# Designing a minibinder against Immunity protein 50

The target is Immunity protein 50 of a polymorphic toxin system from Actinomycetes, or possibly one domain of it.

Target sequence: MNEVRLQEAGGYFVGDLLRLTSETFEVQLVHVGVSRVSVEWPWLEVDSASNNSWDGTMGFSRKSQSYDWCNTPWRLEPDPEELEKGDSCFVGIPPTDVRIVEIIEYDPPADFGFLPRPELVLAVRPVEFWGDVEAGFGINLNSGEPIEIELIERRTRA

Starting minibinder sequence: SKAEEFIEILKKMAKKIDNKYEALSLIDVQLDKFYRKNDDEIDEEVAEKIDEEIKEIKKKVRKRNQ

Backbone model:
Amino acid sequence: MNEVRLQEAGGYFVGDLLRLTSETFEVQLVHVGVSRVSVEWPWLEVDSASNNSWDGTMGFSRKSQSYDWCNTPWRLEPDPEELEKGDSCFVGIPPTDVRIVEIIEYDPPADFGFLPRPELVLAVRPVEFWGDVEAGFGINLNSGEPIEIELIERRTRA
Amino acid sequence: SKAEEFIEILKKMAKKIDNKYEALSLIDVQLDKFYRKNDDEIDEEVAEKIDEEIKEIKKKVRKRNQ
């Protein structure tokens, strides 16, 4: 395991305030269940060598208390609770302000189940849920996902 | 039950992964696959129980080595 925590990388510093956004994209709805919906994820490929056997789909919870991809910035439209089989489905990142809490370099690249394997990840925590340390998620800087990142405020040294 | 067996297997798999973010990714992938494969057998009560168990597993992973 070759994981290194950095104070700075990729033009970012731990403590930076970022705004995440994206365009809205239509995605293929592939499953609607009692508690979850799943879509085909167009920007990442299956890693056939992975230990977790990811199959190229991204799952979203239909419930308000979420353990699903709530740690990711992506949201479905319409809301997963309202989605039914055959509906048009869209995904995007509403403007989300986050602060970088860790910067992690992986060498060799990490096994998250998809390709490209993460090499440099910003671990961030949403400002809206700052008191909830479990609300954090990772931004994979070498990902093909079309996440738009704006630096809002550079961390000042304490 | 299938859900109880899944939870126990998932706990064992996650413990074998030292990197917490890799373990969290594994949990999410396996959970989504479990729900899709067993959709006909999972009602709201079972799903709520699974969700609570998963939340606790993730909490332990986030705390154990960072």

Every structure and every effect on binding described here comes from computational prediction, not measurement.

## Along the binder's second helix

In trial 1, Tyr35His is predicted to tighten binding. The binder's histidine rests against target Arg36, just as the tyrosine does, so the local contact explains little. The smaller ring may let the helix settle, since binder Asp28 now reaches target Cys70. This design becomes the current lead.

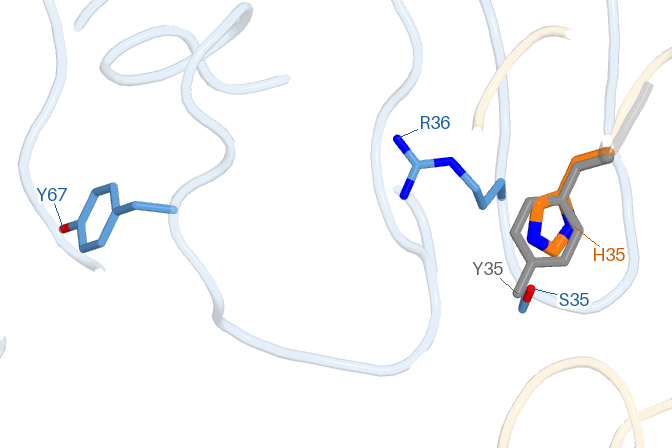
Tyr35His near target Ser35, Arg36 and Tyr67, with the old side chain gray, the new one orange and target residues blue. Only one of the repeated predictions is pictured each time, with dashes for its possible hydrogen bonds; some don't hold up in repeat predictions, and the text doesn't count them.

In trial 2, the binder with Glu22His and Leu26Tyr should bind less avidly than the current lead. His22 removes a negative charge beside target Asp111 and hydrogen-bonds to its backbone. However, Tyr26 only grazes target Asn52, where leucine sits snugly, and binder Asn19 loses target Tyr106. These losses may outweigh the gain, and neither edit is kept.

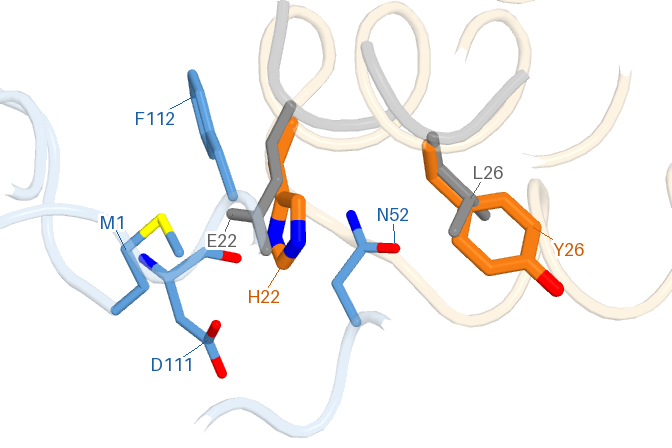
Glu22His and Leu26Tyr with target Met1, Asn52, Asp111 and Phe112.

In trial 3, Glu22Pro and Arg62Trp together likely favor complex formation. Pro22, early in the second helix where proline is often tolerated, keeps the contact with target Phe112 without repelling Asp111. On the third helix, Trp62 gives up arginine's hydrogen bonds to the target backbone and lays a broad ring against target Trp69, Val133, Glu134 and Gly136. Either edit could help, and both enter the current lead.

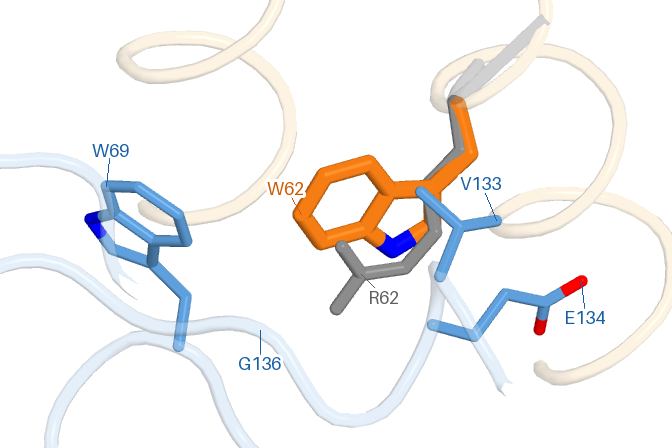
Arg62Trp with target Trp69, Val133, Glu134 and Gly136.

## Around the binder's Tyr21

In trial 4, swapping in Tyr21Ile sharply impairs predicted binding. The binder's tyrosine touches target Trp69, Ile104, Phe112 and Ala123, and hydrogen-bonds to Glu102. Isoleucine retains only Ala123, and the binder shifts on the target. A short, branched side chain apparently cannot span this site, so tyrosine stays.

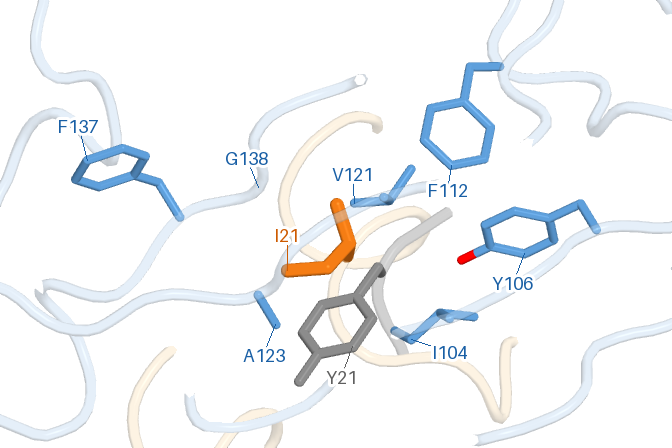
Tyr21Ile with target residues including Ile104, Tyr106, Phe112 and Ala123.

In trial 5, with Tyr21Phe and Lys58Glu, predicted affinity falls steeply. Phe21 lacks the hydroxyl that bonds to target Glu102 and moves over to target Gly138. On the third helix, Glu58 trades lysine's salt bridge with target Asp68 for a hydrogen bond to target Asn71. Either loss could be responsible, and both edits are dropped.

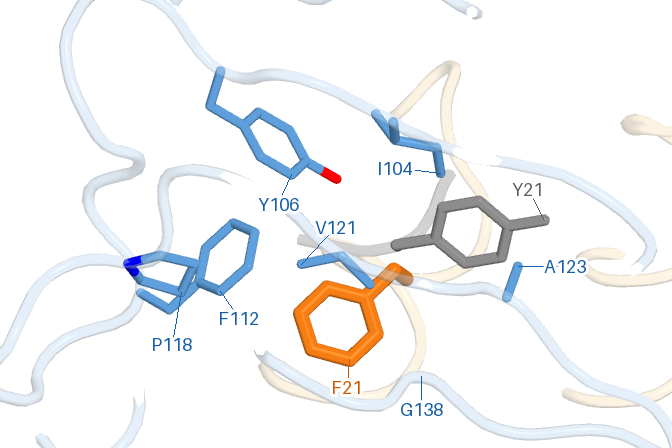
Tyr21Phe with target residues including Ile104, Phe112, Ala123 and Gly138.

## The middle of the interface and its flanks

In trial 6, Leu26Asn with Lys33Leu may render the binder a much weaker partner. Asn26 adds a hydrogen bond to target Asn52. Leu33 lies against target Ser53 and Asp55 but cannot make lysine's hydrogen bond to the Ser53 backbone, and a greasy side chain plausibly suits this polar loop poorly. The pair is discarded.

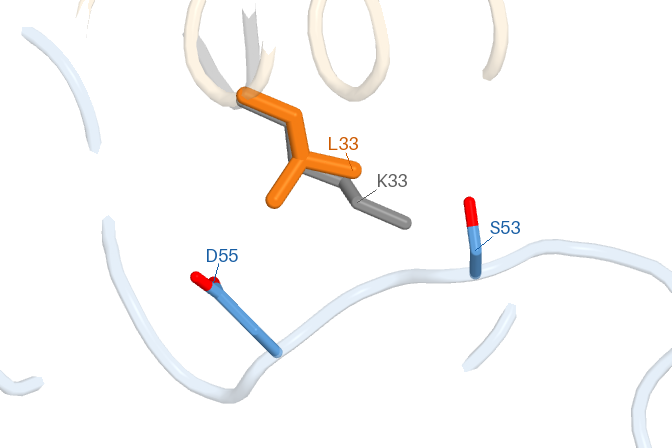
Lys33Leu with target Ser53 and Asp55.

In trial 7, the combination of Asn19Ser, Val29Ile and Asp32Asn is predicted to tighten binding. Ser19, in the loop before the second helix, turns a simple contact with target Glu3 into a hydrogen bond. The larger Ile29 keeps target Asn52 and Trp54 and also reaches Gly113. Asn32 gives up a salt bridge with target Arg36, but escapes repulsion from target Asp68 and hydrogen-bonds to target Ser38 and Thr57. The credit cannot be divided, and all three join the current lead.

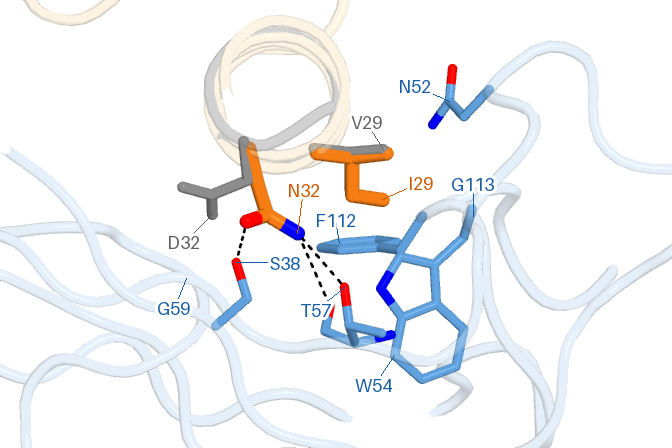
Asp32Asn and Val29Ile with target residues including Ser38, Trp54, Thr57 and Gly113.

In trial 8, the binder with Lys59Arg should bind about as avidly as the current lead. Lysine, on the third helix, only brushes target Glu134, whereas arginine forms a salt bridge with it. Such pairs often add little when water competes for both charges, which may apply here. Lysine remains.

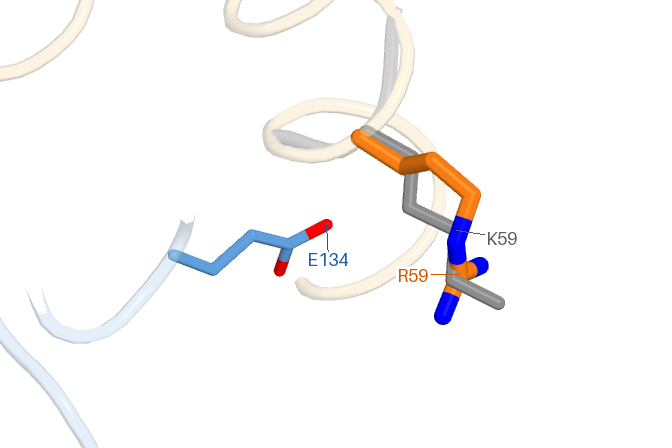
Lys59Arg with target Glu134.

In trial 9, Arg36Gln likely leaves complex formation about the same. Like the binder's arginine, glutamine lies against target His31 and Ser38. It replaces the salt bridge to target Asp55 with hydrogen bonds to Ser38, Asp55 and Thr57, suggesting that the charge is dispensable. The current lead is unchanged.

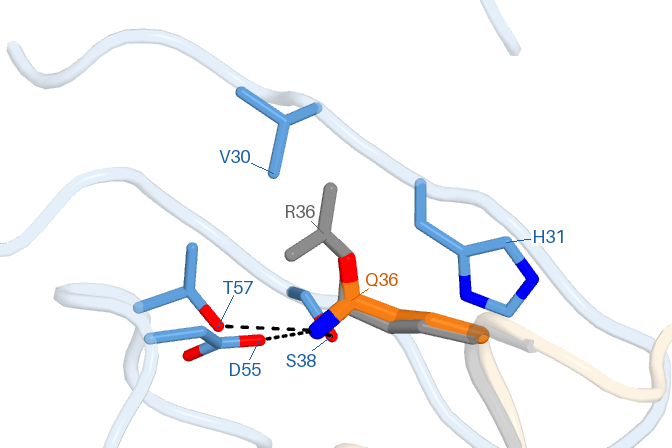
Arg36Gln with target Val30, His31, Ser38, Asp55 and Thr57.

In trial 10, introducing Ile17Asn and Leu31Tyr impairs predicted binding. Binder loop position 17 has no lasting target contact either way, and Tyr31 meets target Arg36 as leucine does. Nearby, binder Asp28 loses target Cys70. The cost may come from the bulkier ring or from disturbing the binder's own fold. Neither edit is kept.

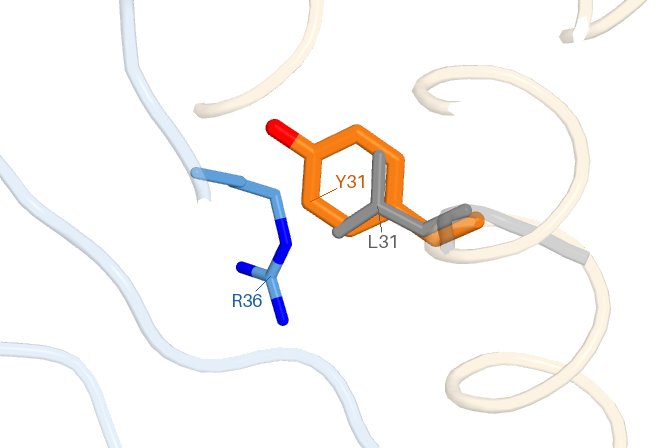
Leu31Tyr with target Arg36.

In trial 11, with Pro22His, Leu26Tyr and Arg36Ile, predicted affinity falls. His22 adds contacts with target Met1 and the Asp111 backbone, but Tyr26 again makes scant contact with target Asn52. Ile36 keeps target His31 while losing Ser38 and Asp55, and binder Tyr21 loses target Glu102 and Trp69. The His22 and Tyr26 pairing has now fared poorly twice, though neither is isolated. All three are dropped.

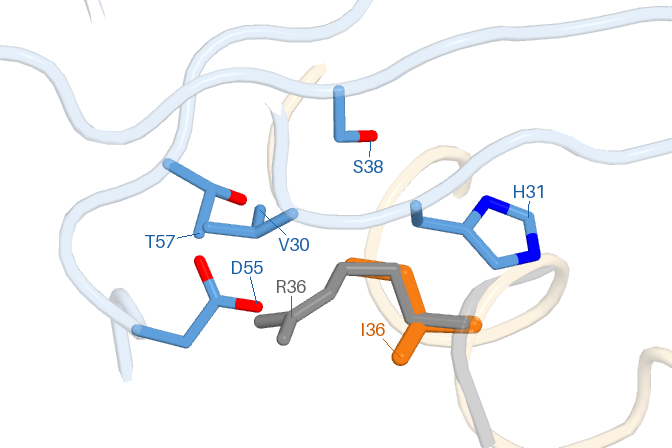
Arg36Ile with target Val30, His31, Ser38, Asp55 and Thr57.

## The edges of the interface

In trial 12, Lys20Tyr may make the binder far less potent at binding. Lysine, at the start of the second helix, only skims target Glu102, and tyrosine finds no stable partner. Yet the binder shifts, and its Tyr21 loses target Glu102 and Trp69. Lysine may help position its neighbor, although its own contacts do not explain so large an effect. It stays.

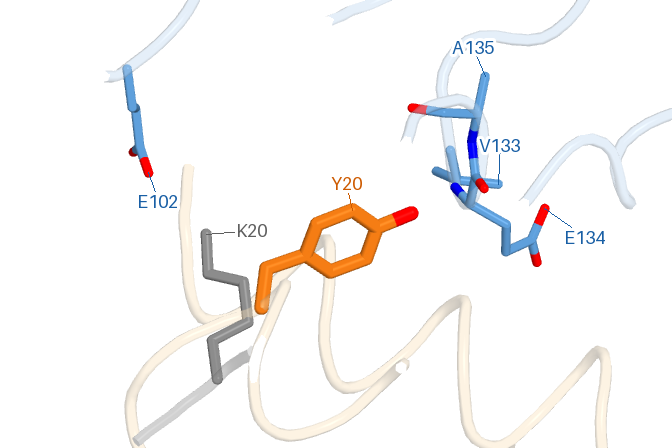
Lys20Tyr with target Glu102, Val133, Glu134 and Ala135.

In trial 13, Met13Phe with Ala47Lys is predicted to loosen binding greatly. On the first helix, methionine's glancing contact with target Asn51 gives way to phenylalanine against Asn52. On the third, Lys47 remains as marginal to target Val34 and Ser35 as alanine. Binder Leu31 and Asn32 both lose contacts, so the added bulk may disturb how the helices sit together. Both edits are rejected.

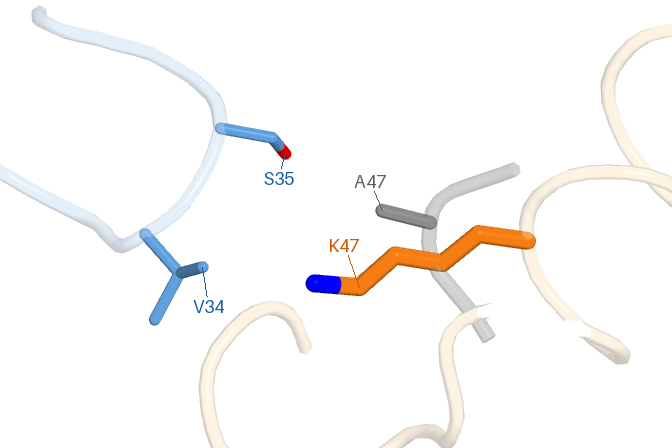
Ala47Lys with target Val34 and Ser35.

In trial 14, the binder with Pro22Asp should bind far less avidly than the current lead. Aspartate still touches target Phe112, but binder Tyr21 loses that residue and binder Leu26 loses target Asn52. Proline's rigid, nonpolar ring probably suits this spot better than a negative charge near target Asp111. Proline is retained.

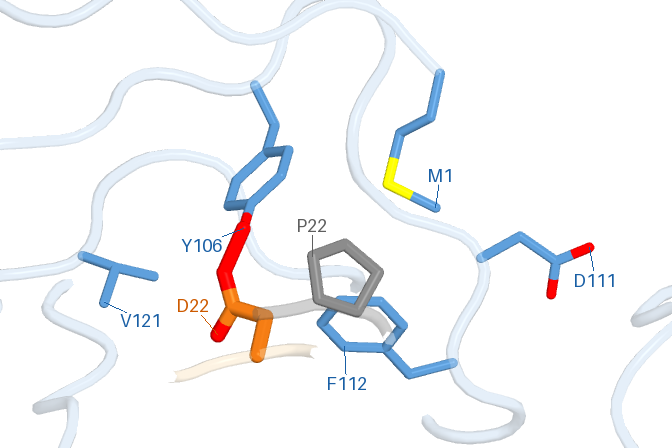
Pro22Asp with target residues including Tyr106, Asp111 and Phe112.

In trial 15, Leu24Phe, Asp39Leu and Ile42Val together likely disfavor complex formation strongly. Phe24 gives up leucine's contact with target Trp69 and only grazes Asn71. Leu39 loses aspartate's hydrogen bond to target His31, while loop position 42 stays marginal to target Val34. The binder shifts, perhaps because its second helix loses a hold near each end. None is carried forward.

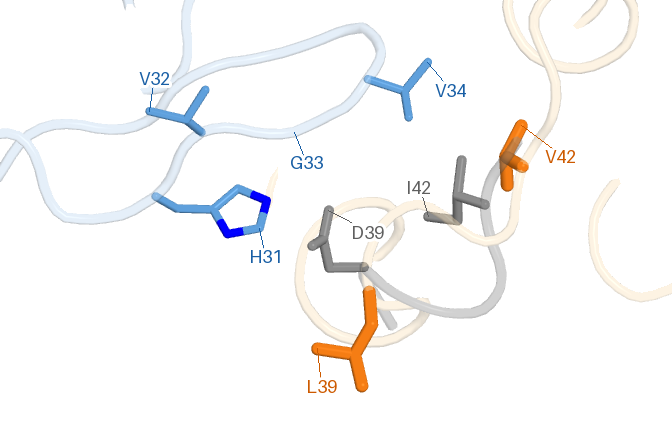
Asp39Leu and Ile42Val with target His31, Val32, Gly33 and Val34.

## The second helix and its neighbors

In trial 16, swapping in Leu26Asn leaves predicted binding essentially unaltered. Asparagine keeps leucine's contact with target Asn52 and adds hydrogen bonds to it and to the target's Asp111 backbone. This tolerance points to Lys33Leu as the likelier problem in trial 6, although the lead has changed since. Leucine stays.

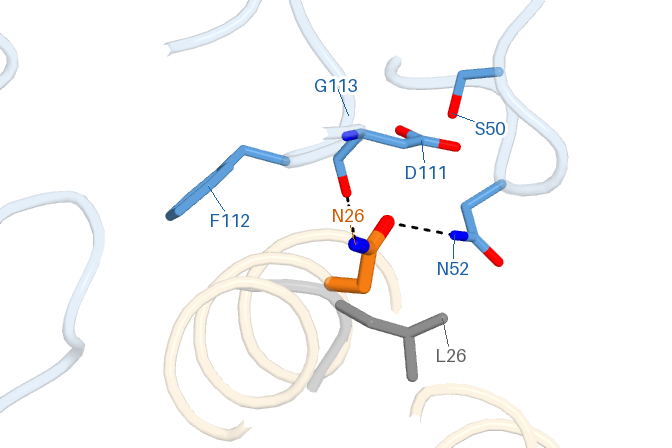
Leu26Asn with target residues including Asn52, Asp111 and Phe112.

In trial 17, with Arg36Met, predicted affinity stays about where it was. Methionine forgoes the salt bridge to target Asp55 but lies along target His31, Ser38 and Thr57. Together with the glutamine result, this suggests that a long, flexible side chain matters more here than charge. The current lead keeps arginine.

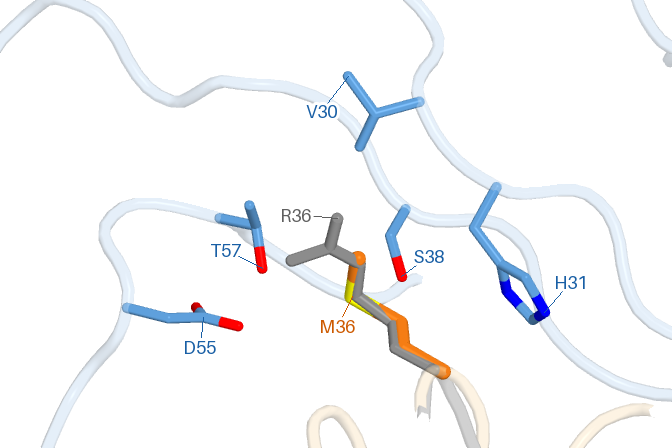
Arg36Met with target Val30, His31, Ser38, Asp55 and Thr57.

In trial 18, Ile17Gln, Leu31Ile and Lys58Glu may leave the binder much less potent. Position 17 still has no consistent target contact, and Ile31 keeps leucine's contact with target Arg36. Glu58 again exchanges the salt bridge with target Asp68 for a hydrogen bond to Asn71. The binder shifts, and its Tyr21 leaves target Trp69 and Glu102. The charge reversal shared with trial 5 is a suspect but is never tested alone. All three are dropped.

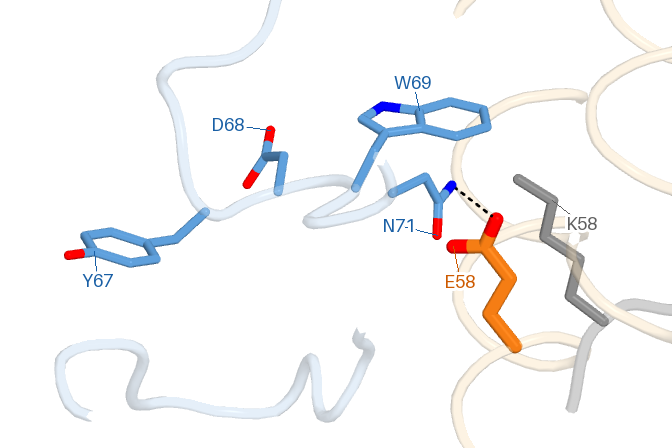
Lys58Glu with target Tyr67, Asp68, Trp69 and Asn71.

In trial 19, Ser19Val, Arg36Asn and Asp51Asn are predicted to loosen binding substantially. Val19 touches target Glu3 without serine's hydrogen bond. Asn36 replaces arginine's salt bridge with hydrogen bonds to target Ser38, Asp55 and Thr57. Binder Asn51, on the third helix, reaches target Trp69, unlike aspartate, while binder Tyr21 and Leu24 lose it. That rearrangement may be the cost, and the edits are not kept.

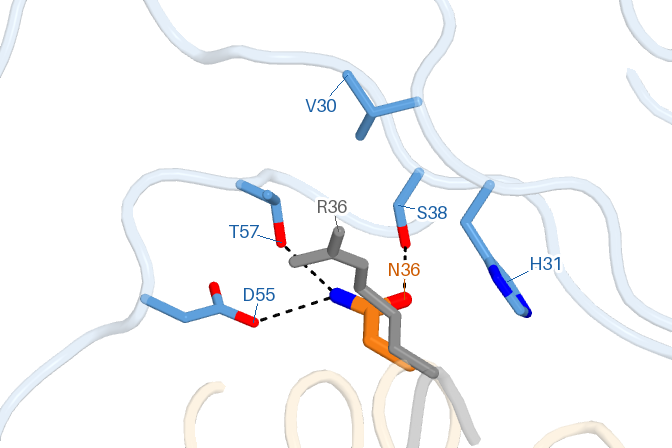
Arg36Asn with target Val30, His31, Ser38, Asp55 and Thr57.

## What this target wants

The best design comes from trial 7 and carries Asn19Ser, Glu22Pro, Val29Ile, Asp32Asn, Tyr35His and Arg62Trp. It is predicted to bind far better than the starting design, with a confidently modelled interface.

Final sequence: SKAEEFIEILKKMAKKIDSKYPALSLIDIQLNKFHRKNDDEIDEEVAEKIDEEIKEIKKKVWKRNQ

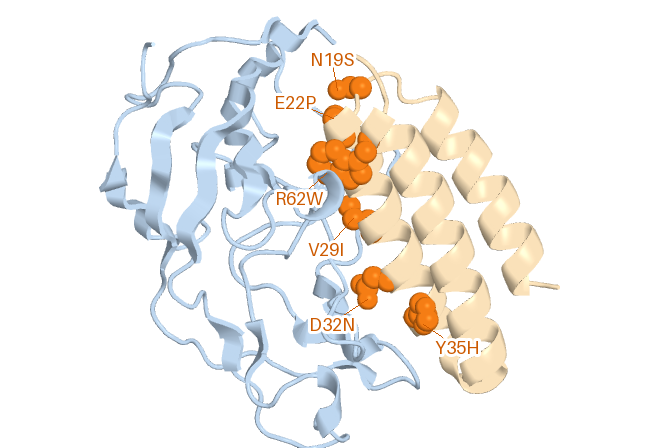
The final complex, with the target pale blue, the binder pale orange and side chains that differ from the start as orange spheres.

The predictions favor an interface carried by the binder's second helix. Tyr21 appears central, with its ring among hydrophobic target residues and its hydroxyl on target Glu102. Many weaker designs disturb it, even through distant edits. Single edits also support Lys20 and Pro22 beside it, and histidine over tyrosine at 35.

Evidence from combined edits favors nonpolar binder residues at 24 and 29, against target Trp69 and Trp54, and a broad aromatic at 62. It also favors hydrogen-bonding side chains at Ser19, Asn32, Lys33 and Asp39, and a positive charge at 58 facing target Asp68. There is more freedom at binder position 26 (leucine or asparagine), 36 (arginine, glutamine or methionine) and 59 (lysine or arginine).

The predictions argue against replacing the binder's Tyr21, placing tyrosine at 20 or aspartate at 22 and, less certainly, putting glutamate at 58 or aromatic bulk at 13, 24, 26 or 31. An extra hydrogen bond or salt bridge does not by itself improve predicted binding, so judge each edit by what it preserves across the whole interface.